Scientist: The target is the cytotoxic translational repressor of a toxin-antitoxin stability system from Bacteroidota.

Its sequence is: MSFEVVITPVFKKLFKKLTKKYPSLKNELEVLIEKLSEEPDFGIPLGQNLYKIRISISSKNRGKSGGARVISFMLRREEEVYLVYIYDKSELDNLTKDEINSIIIELGLK

The starting minibinder is: QARRRERFRAMRNAFLLALRIVRLQIRRQAEKLRDGDDEDREKFRETLRMWEEMLREFRREFREFLEEAEEQ

The predicted pose of the binder on its target:
């Protein structure tokens, strides 16, 4: 039995914007969705069932580094993974562990 | 019923997390605009406008999400 991967409205809007800039992200997301359906805890654990996942951006022509990052929220009992956020590392400073913890605490996420 | 409540909670948490991240990015870009090089100033300003527009859009979408959930 595989996990259901749920695309949140926020992720969808961010993803559409990024794919206009980096069309290769569409294929990378399809691969990630298949991966997550079989391995729902894939990525770097951030605590509270949140994970940070790196996606390559294959259309980097001028030495642009970092790729994209996806934040996921995994509900093991419900067998669901929510794609919450996506960003281009080169346009956004990486989220630190302390920043993630502060946000989780402020929001009361469990 | 319980599954529906958990999906609502997950979606609400996704909106809240995204809104907090966008506000963090707005703060960071504003700091870069204050402290940054003149060479990159317009780039930081444009990026800040993008994040501010995104914050307004996400707030509207979150409000609509909450209103739809209450109607059900």
């Amino acid at each position: 039995m595989s996990f259901e991967v749920v695309i949140t409205p926020v992720f969808k809007k961010l993803f559409k914007k990024l794919t206009k800039k980096y069309p290769s992200l569409k294929n990378e997301l399809e691969v990630l969705i298949e991966k997550l359906s079989e391995e729902p805890d894939f990525g770097i654990p951030l605590g509270q069932n949140l994970y940070k996942i790196r996606i390559s951006i294959s259309s980097k022509n001028r030495g642009k580094s970092g790729g994209a990052r996806v934040i996921s929220f995994m509900l093991r009992r419900e067998e669901e993974v929510y794609l919450v956020y996506i960003y281009d590392k080169s346009e956004l400073d990486n989220l630190t562990k302390d920043e993630i913890n502060s946000i989780i605490i402020e929001l009361g996420l469990k | 019923q319980a599954r529906r409540r958990e999906r609502f909670r997950a979606m609400r948490n996704a909106f809240l997390l995204a809104l907090r991240i966008v506000r963090l990015q707005i703060r960071r870009q504003a700091e870069k605009l204050r402290d940054g090089d003149d060479e990159d100033r317009e780039k930081f300003r444009e990026t800040l406008r993008m994040w501010e527009e995104m914050l307004r859009e996400f707030r509207r979408e979150f409000r609509e999400f909450l209103e739809e959930a209450e109607e059900q």

Colleague: Every structure and binding effect here is a computer prediction, not a measurement.

Scientist: The first trial is Ala18Gly, in the binder's first helix. What happens?

Colleague: Predicted binding is stronger, and Gly18 is kept. The alanine methyl rests against target Val10 and Tyr85, whereas glycine only grazes those two and Val84. Glycine usually costs helix stability, so the gain suggests that space is tight here.

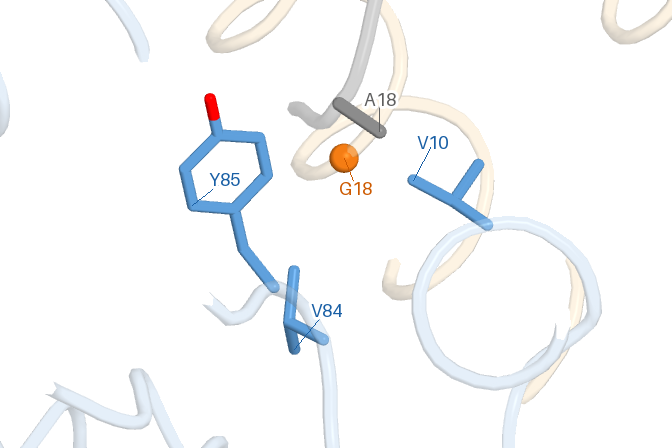
Ala18Gly, with the old side chain in gray, the new residue in orange, and target Val10, Val84 and Tyr85 in blue. Each close-up shows one of several predicted models, with close polar atoms joined by dashes; only those that persist from model to model count as bonds in the text.

Scientist: What about Ala10Leu/Ala14Val/Leu17Ile, along the same helix?

Colleague: Predicted affinity falls sharply, so these are dropped. Binder position 10 shifts from target Tyr82 to Leu75, and position 14 adds target Phe73. Position 17 trades target Leu50 and Leu109 for Val84. Despite new contacts from binder Gln25, binder Phe15 loses target Pro9 and Val10, and binder Arg7 loses its salt bridge to target Glu4. The added bulk and branching may change how the helix sits.

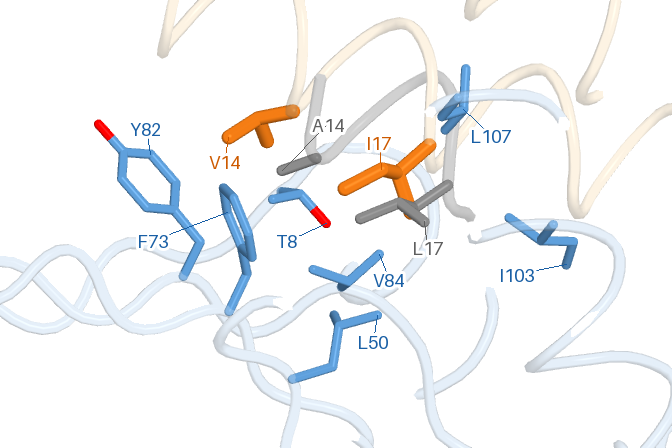
Leu17Ile/Ala14Val among target Leu50, Phe73, Tyr82, Val84 and Leu107.

Scientist: How does Asn13Arg/Arg20Lys/Gln25Asp fare?

Colleague: It is far less likely to bind, by the model, and is discarded. Beforehand, binder Asn13 touches target Leu109, binder Arg20 lies on target Ile103 and pairs with Glu106, and binder Gln25 meets target Leu92. The variant cannot be placed reliably, so there are no new contacts to explain the loss.

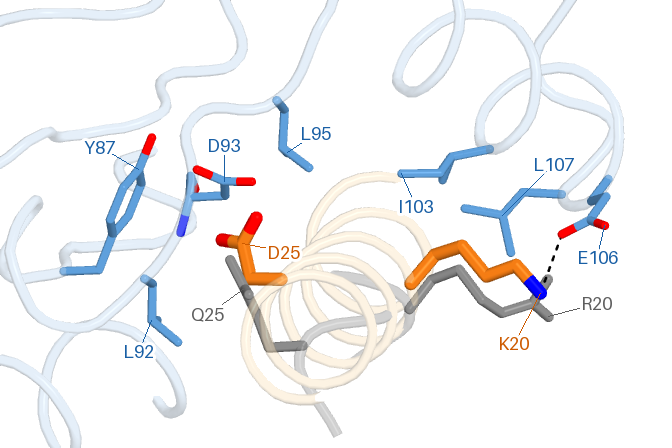
Arg20Lys/Gln25Asp near target Leu92, Asp93, Ile103 and Glu106.

Scientist: And Phe15Trp/Gln25His/Lys32Arg, also in the first helix?

Colleague: The modelled interaction gets much stronger, making this the best design so far. Binder Trp15 covers target Pro9 and Val10 as phenylalanine does, with a broader ring. Binder His25 keeps the contact with target Leu92 and adds a hydrogen bond to target Tyr85. Position 32 gives up its salt bridge to target Asp93, and a few packing contacts disappear elsewhere. The larger ring and the hydrogen bond are plausible contributors, but this trial cannot separate the three substitutions.

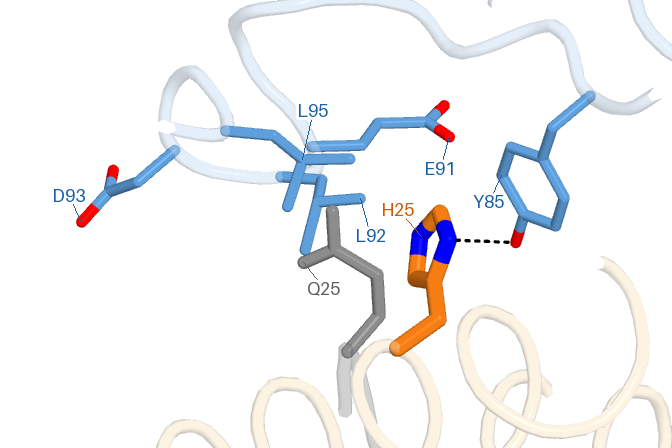
Gln25His beside target Tyr85, Glu91 and Leu92.

Scientist: What does Gly18Arg/Arg20Asp/Leu24Tyr do to that design?

Colleague: It underperforms badly in silico and is not kept. No dependable bound arrangement emerges. I infer that arginine crowds the space by target Val10, Val84 and Tyr85, while aspartate replaces attraction to target Glu106 with repulsion. The effect of tyrosine, where binder Leu24 only brushes target Leu95, is unclear.

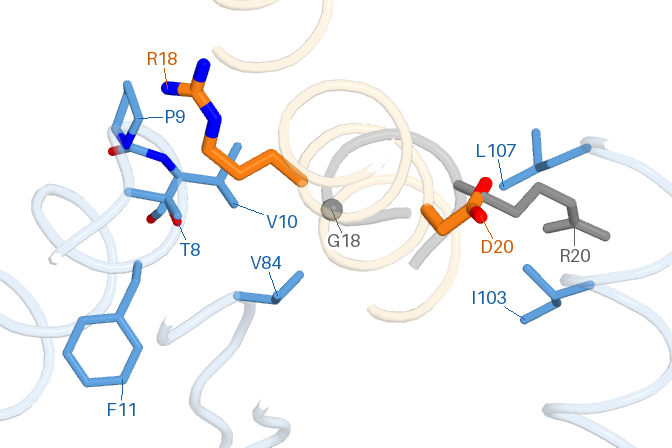
Gly18Arg/Arg20Asp overlaid on the earlier design's pose, with target Val10, Val84, Ile103 and Leu107.

Scientist: The next trial is Arg20Met/Leu24Ile/Arg28Tyr.

Colleague: Predicted affinity is about the same, so the best design so far stands. Binder Met20 loses the salt bridge but lies against target Ile103, Glu106 and Leu107. Light contacts become fuller as binder Ile24 meets target Leu95, Glu99 and Ile103, and binder Tyr28 meets target Glu91, Leu92 and Asp93. The extra packing may just offset the lost charge pair.

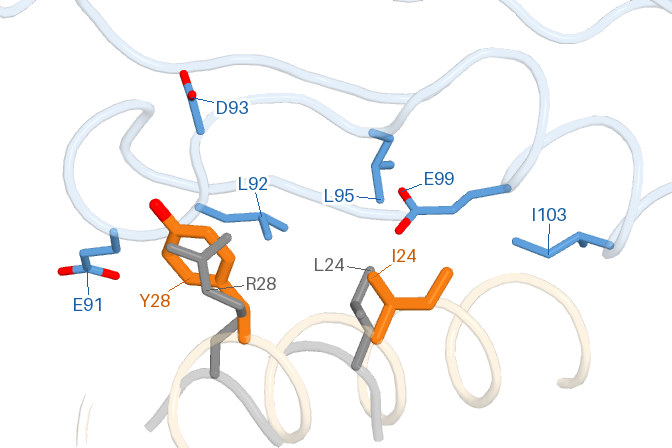
Arg28Tyr/Leu24Ile with target Glu91, Leu92, Asp93, Leu95, Glu99 and Ile103.

Scientist: What comes of Arg3Ile/Leu16Glu/Arg28Asn?

Colleague: Predicted binding is far weaker, and the set is rejected. The two binder arginines make only glancing contacts, position 3 with target Glu78 and Glu80, and position 28 with target Leu92 and Asp93. Binder Leu16 sits against target Leu107. Putting a charge on that nonpolar contact while removing positive charge near acidic residues could hurt, but the variant's placement is too uncertain to tell.

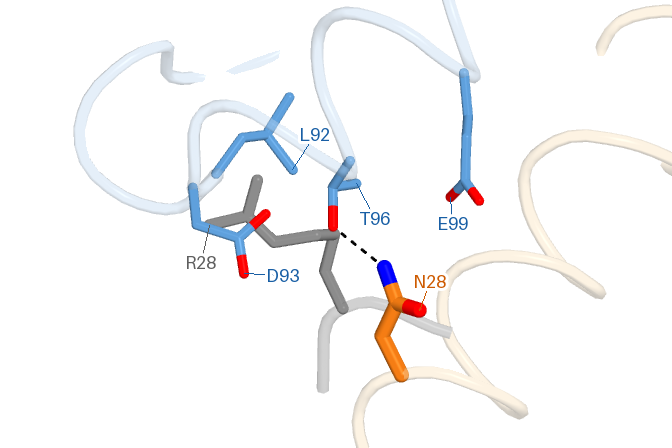
Arg28Asn near target Leu92, Asp93, Thr96 and Glu99.

Scientist: How about Glu6Asp/Ile21Thr?

Colleague: The modelled interaction gets much weaker, and neither substitution stays. Aspartate retains the negative charge that binder Glu6 holds close to target Glu78. Threonine is smaller and more polar than binder Ile21, which nestles against target Tyr85 and Leu95. Losing that hydrophobic fit is a reasonable guess, though there is no trustworthy complex to check it against.

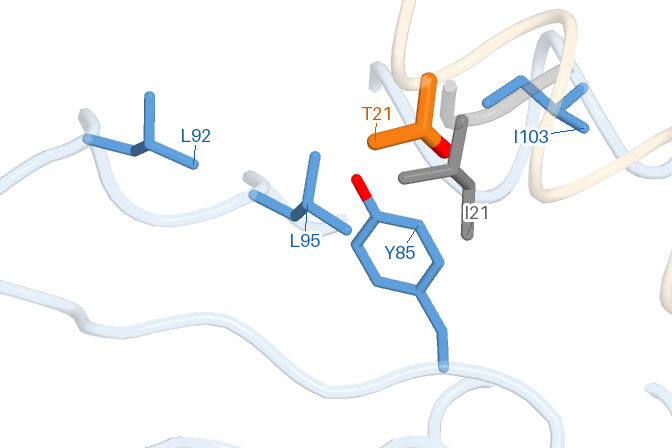
Ile21Thr among target Tyr85, Leu92, Leu95 and Ile103.

Scientist: And Met11Arg/Gly18Lys/Ile21Asp?

Colleague: By the model, this is much less likely to bind, so it is set aside. Binder Met11 normally contacts target Thr8 and Tyr82, while binder Gly18 and Ile21 both lie by target Tyr85. The variant has no well-defined placement. All three positions become charged, and burying those charges is probably costly.

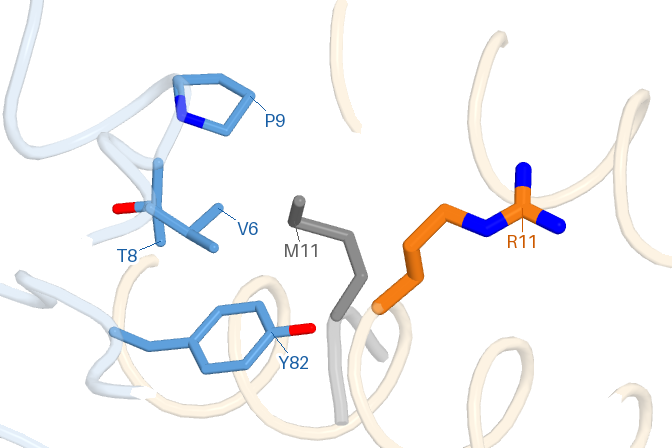
Met11Arg superimposed on the earlier design's pose, with target Val6, Thr8, Pro9 and Tyr82.

Scientist: Gln29Leu/Trp51Tyr changes one residue in each helix. What is the result?

Colleague: Predicted affinity rises, and both substitutions carry forward. Binder Leu29 settles against target Glu91, which glutamine hardly reaches. Binder Tyr51 preserves tryptophan's contact with target Leu14 using a smaller ring. Leucine may help through packing or by favoring a helix, but either substitution could be responsible.

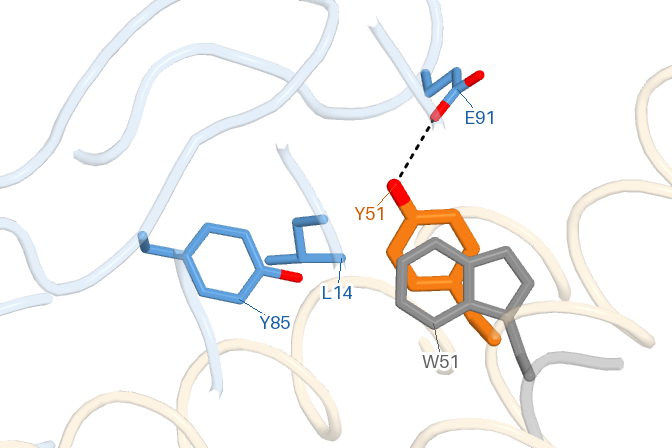
Trp51Tyr with target Leu14, Tyr85 and Glu91.

Scientist: What does Phe58Leu do alone, in the second helix?

Colleague: Predicted binding is essentially unchanged, and binder Phe58 stays. Both side chains contact target Val10 and Lys13, which suggests that a nonpolar side chain can serve here without being aromatic.

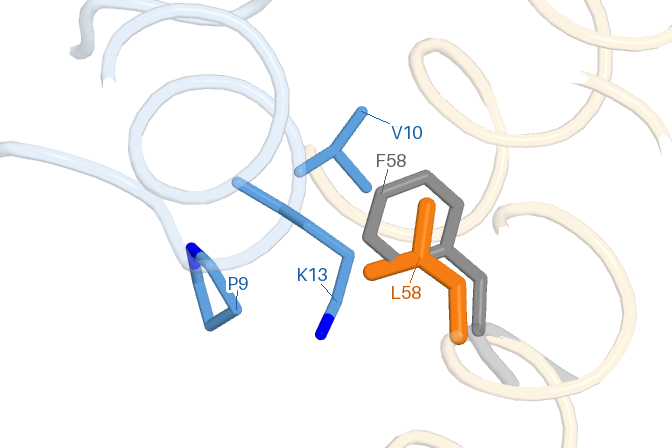
Phe58Leu beside target Pro9, Val10 and Lys13.

Scientist: Back in the first helix, what about Arg20Lys/His25Phe?

Colleague: That pair underperforms the best design so far in silico and is dropped. Binder Lys20 preserves the salt bridge to target Glu106. Binder His25, by now hydrogen bonded to both target Tyr85 and Glu91, gives way to a ring that contacts target Tyr85, Tyr87, Leu92 and Leu95 but cannot make those bonds. Binder Arg28, Leu29 and Tyr51 also lose contacts, though others appear earlier in the first helix. The missing hydrogen bonds seem the likelier cause, without ruling out lysine.

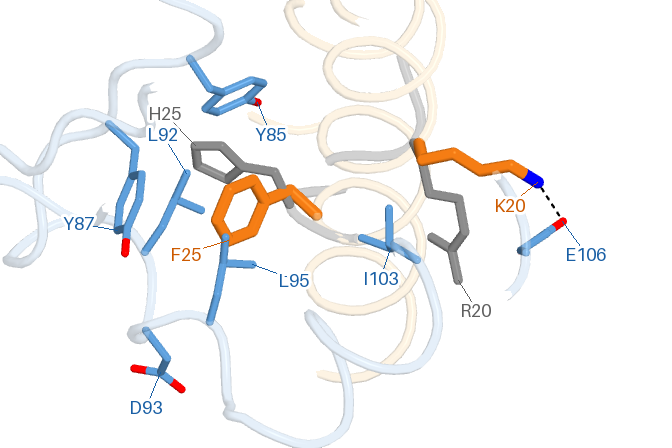
His25Phe/Arg20Lys with target Tyr85, Tyr87, Leu92, Leu95, Ile103 and Glu106.

Scientist: How does Glu57Phe, in the second helix, compare?

Colleague: The modelled interaction holds about steady, so the substitution is not adopted. Phenylalanine leans on target Lys13 where glutamate forms a salt bridge, and binder Glu61 loses its bridge to that lysine too. Packing along the lysine's hydrocarbon stem may compensate.

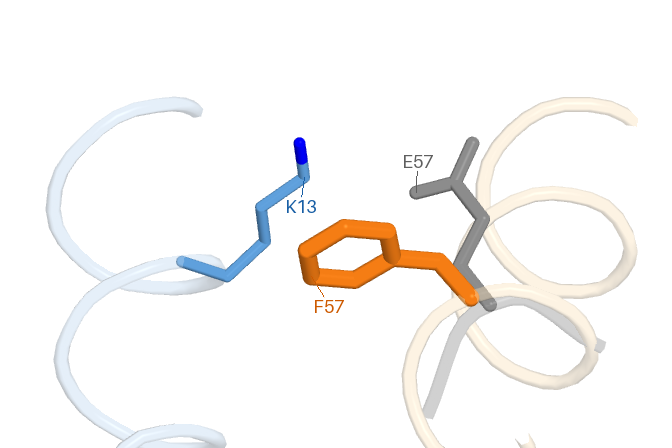
Glu57Phe next to target Lys13.

Scientist: What happens with Arg7Trp/Trp15Phe?

Colleague: Predicted affinity falls, so binder Arg7 and Trp15 remain. Tryptophan at position 7 forfeits the salt bridges to target Glu4 and Glu80 and only skims target Glu80 and Tyr82. Phenylalanine at position 15 still covers target Pro9 and Val10. Lost charge pairing, the smaller ring or both may outweigh the packing gained by binder Met11, Ala14 and Leu17.

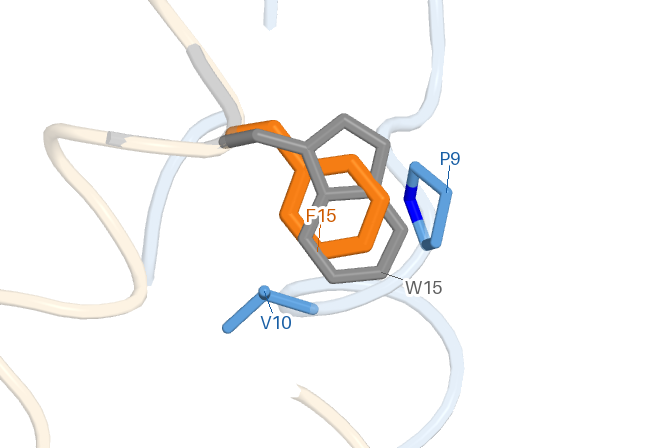
Trp15Phe against target Pro9 and Val10.

Scientist: And Asn13Gly/Asp40Glu, in the first helix and the loop?

Colleague: It is about as likely to bind, by the model, and is not retained. Glycine keeps only a trace of binder Asn13's contact with target Leu109, and loop position 40 has no lasting target contact with either side chain. New contacts elsewhere, including binder Phe44 with target Glu91, bring no clear net benefit.

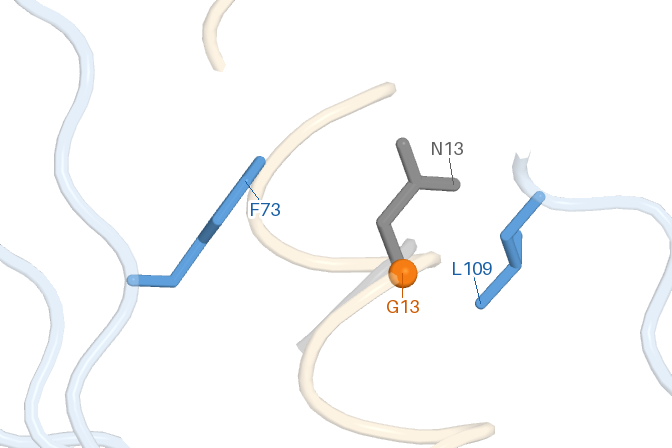
Asn13Gly near target Phe73 and Leu109.

Scientist: What does His25Tyr do by itself?

Colleague: Predicted binding is much weaker, so histidine stays. Tyrosine contacts target Tyr85, Leu92 and Leu95 and hydrogen bonds to the backbone of target Asp93, but the bonds to target Tyr85 and Glu91 are gone. Packing also rearranges along the helix, with binder Trp15 losing target Val10 and binder Leu17 trading target Val84 for Phe73. This single substitution suggests that histidine's compact, polar ring fits in a way a larger ring cannot, in line with the phenylalanine variant.

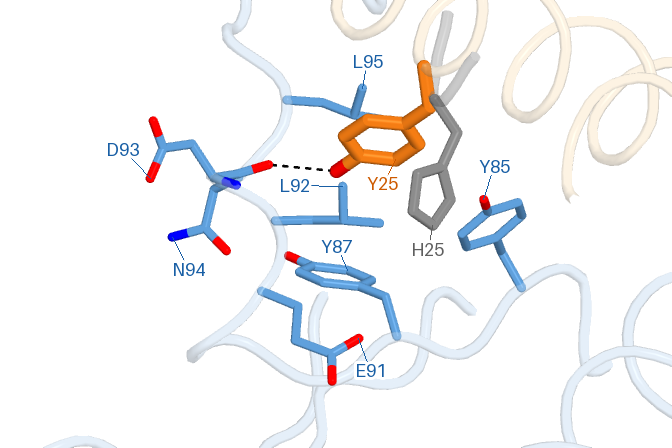
His25Tyr among target Tyr85, Glu91, Leu92, Asp93 and Leu95.

Scientist: Which design comes out best overall?

Colleague: The one carrying Phe15Trp/Ala18Gly/Gln25His/Gln29Leu/Lys32Arg/Trp51Tyr. It far outperforms the starting design in silico, and its interface is predicted with confidence.

Its sequence is: QARRRERFRAMRNAWLLGLRIVRLHIRRLAERLRDGDDEDREKFRETLRMYEEMLREFRREFREFLEEAEEQ

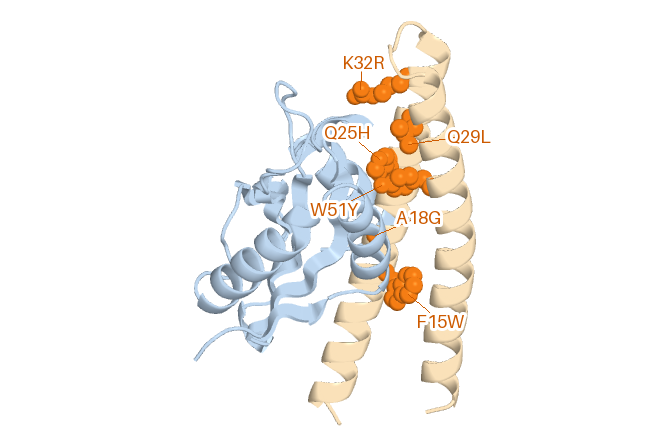
The whole final complex, with the target in pale blue, the binder in pale orange and the side chains that differ from the start as orange spheres.

Scientist: So what does this target want from a binder?

Colleague: The predictions favor a first helix with a closely fitted, largely nonpolar face. That means binder Trp15 over target Pro9 and Val10, binder Leu17 against target Leu50 and Val84, and binder Ile21 against target Tyr85 and Leu95, flanked by binder Met11 and Leu16. The clearest individual preferences are glycine over alanine at binder position 18, and histidine over tyrosine at 25, where it hydrogen bonds to target Tyr85 and Glu91.

Around that face, the favored design pairs binder Arg7 with target Glu4 and Glu80, binder Arg20 with target Glu106, and binder Arg28 with target Glu99, although added packing appears able to replace the latter two. Binder Leu29 and Tyr51 are favored as a pair, while second-helix positions 57 and 58 tolerate the alternatives tried.

The predictions disfavor larger aromatic rings at binder position 25, and combinations that add bulk at 10 and 14, put charge at 11, 16, 18 or 21, or make 21 small and polar. Extra contacts alone do not ensure stronger predicted binding, especially when they displace existing hydrogen bonds or packing.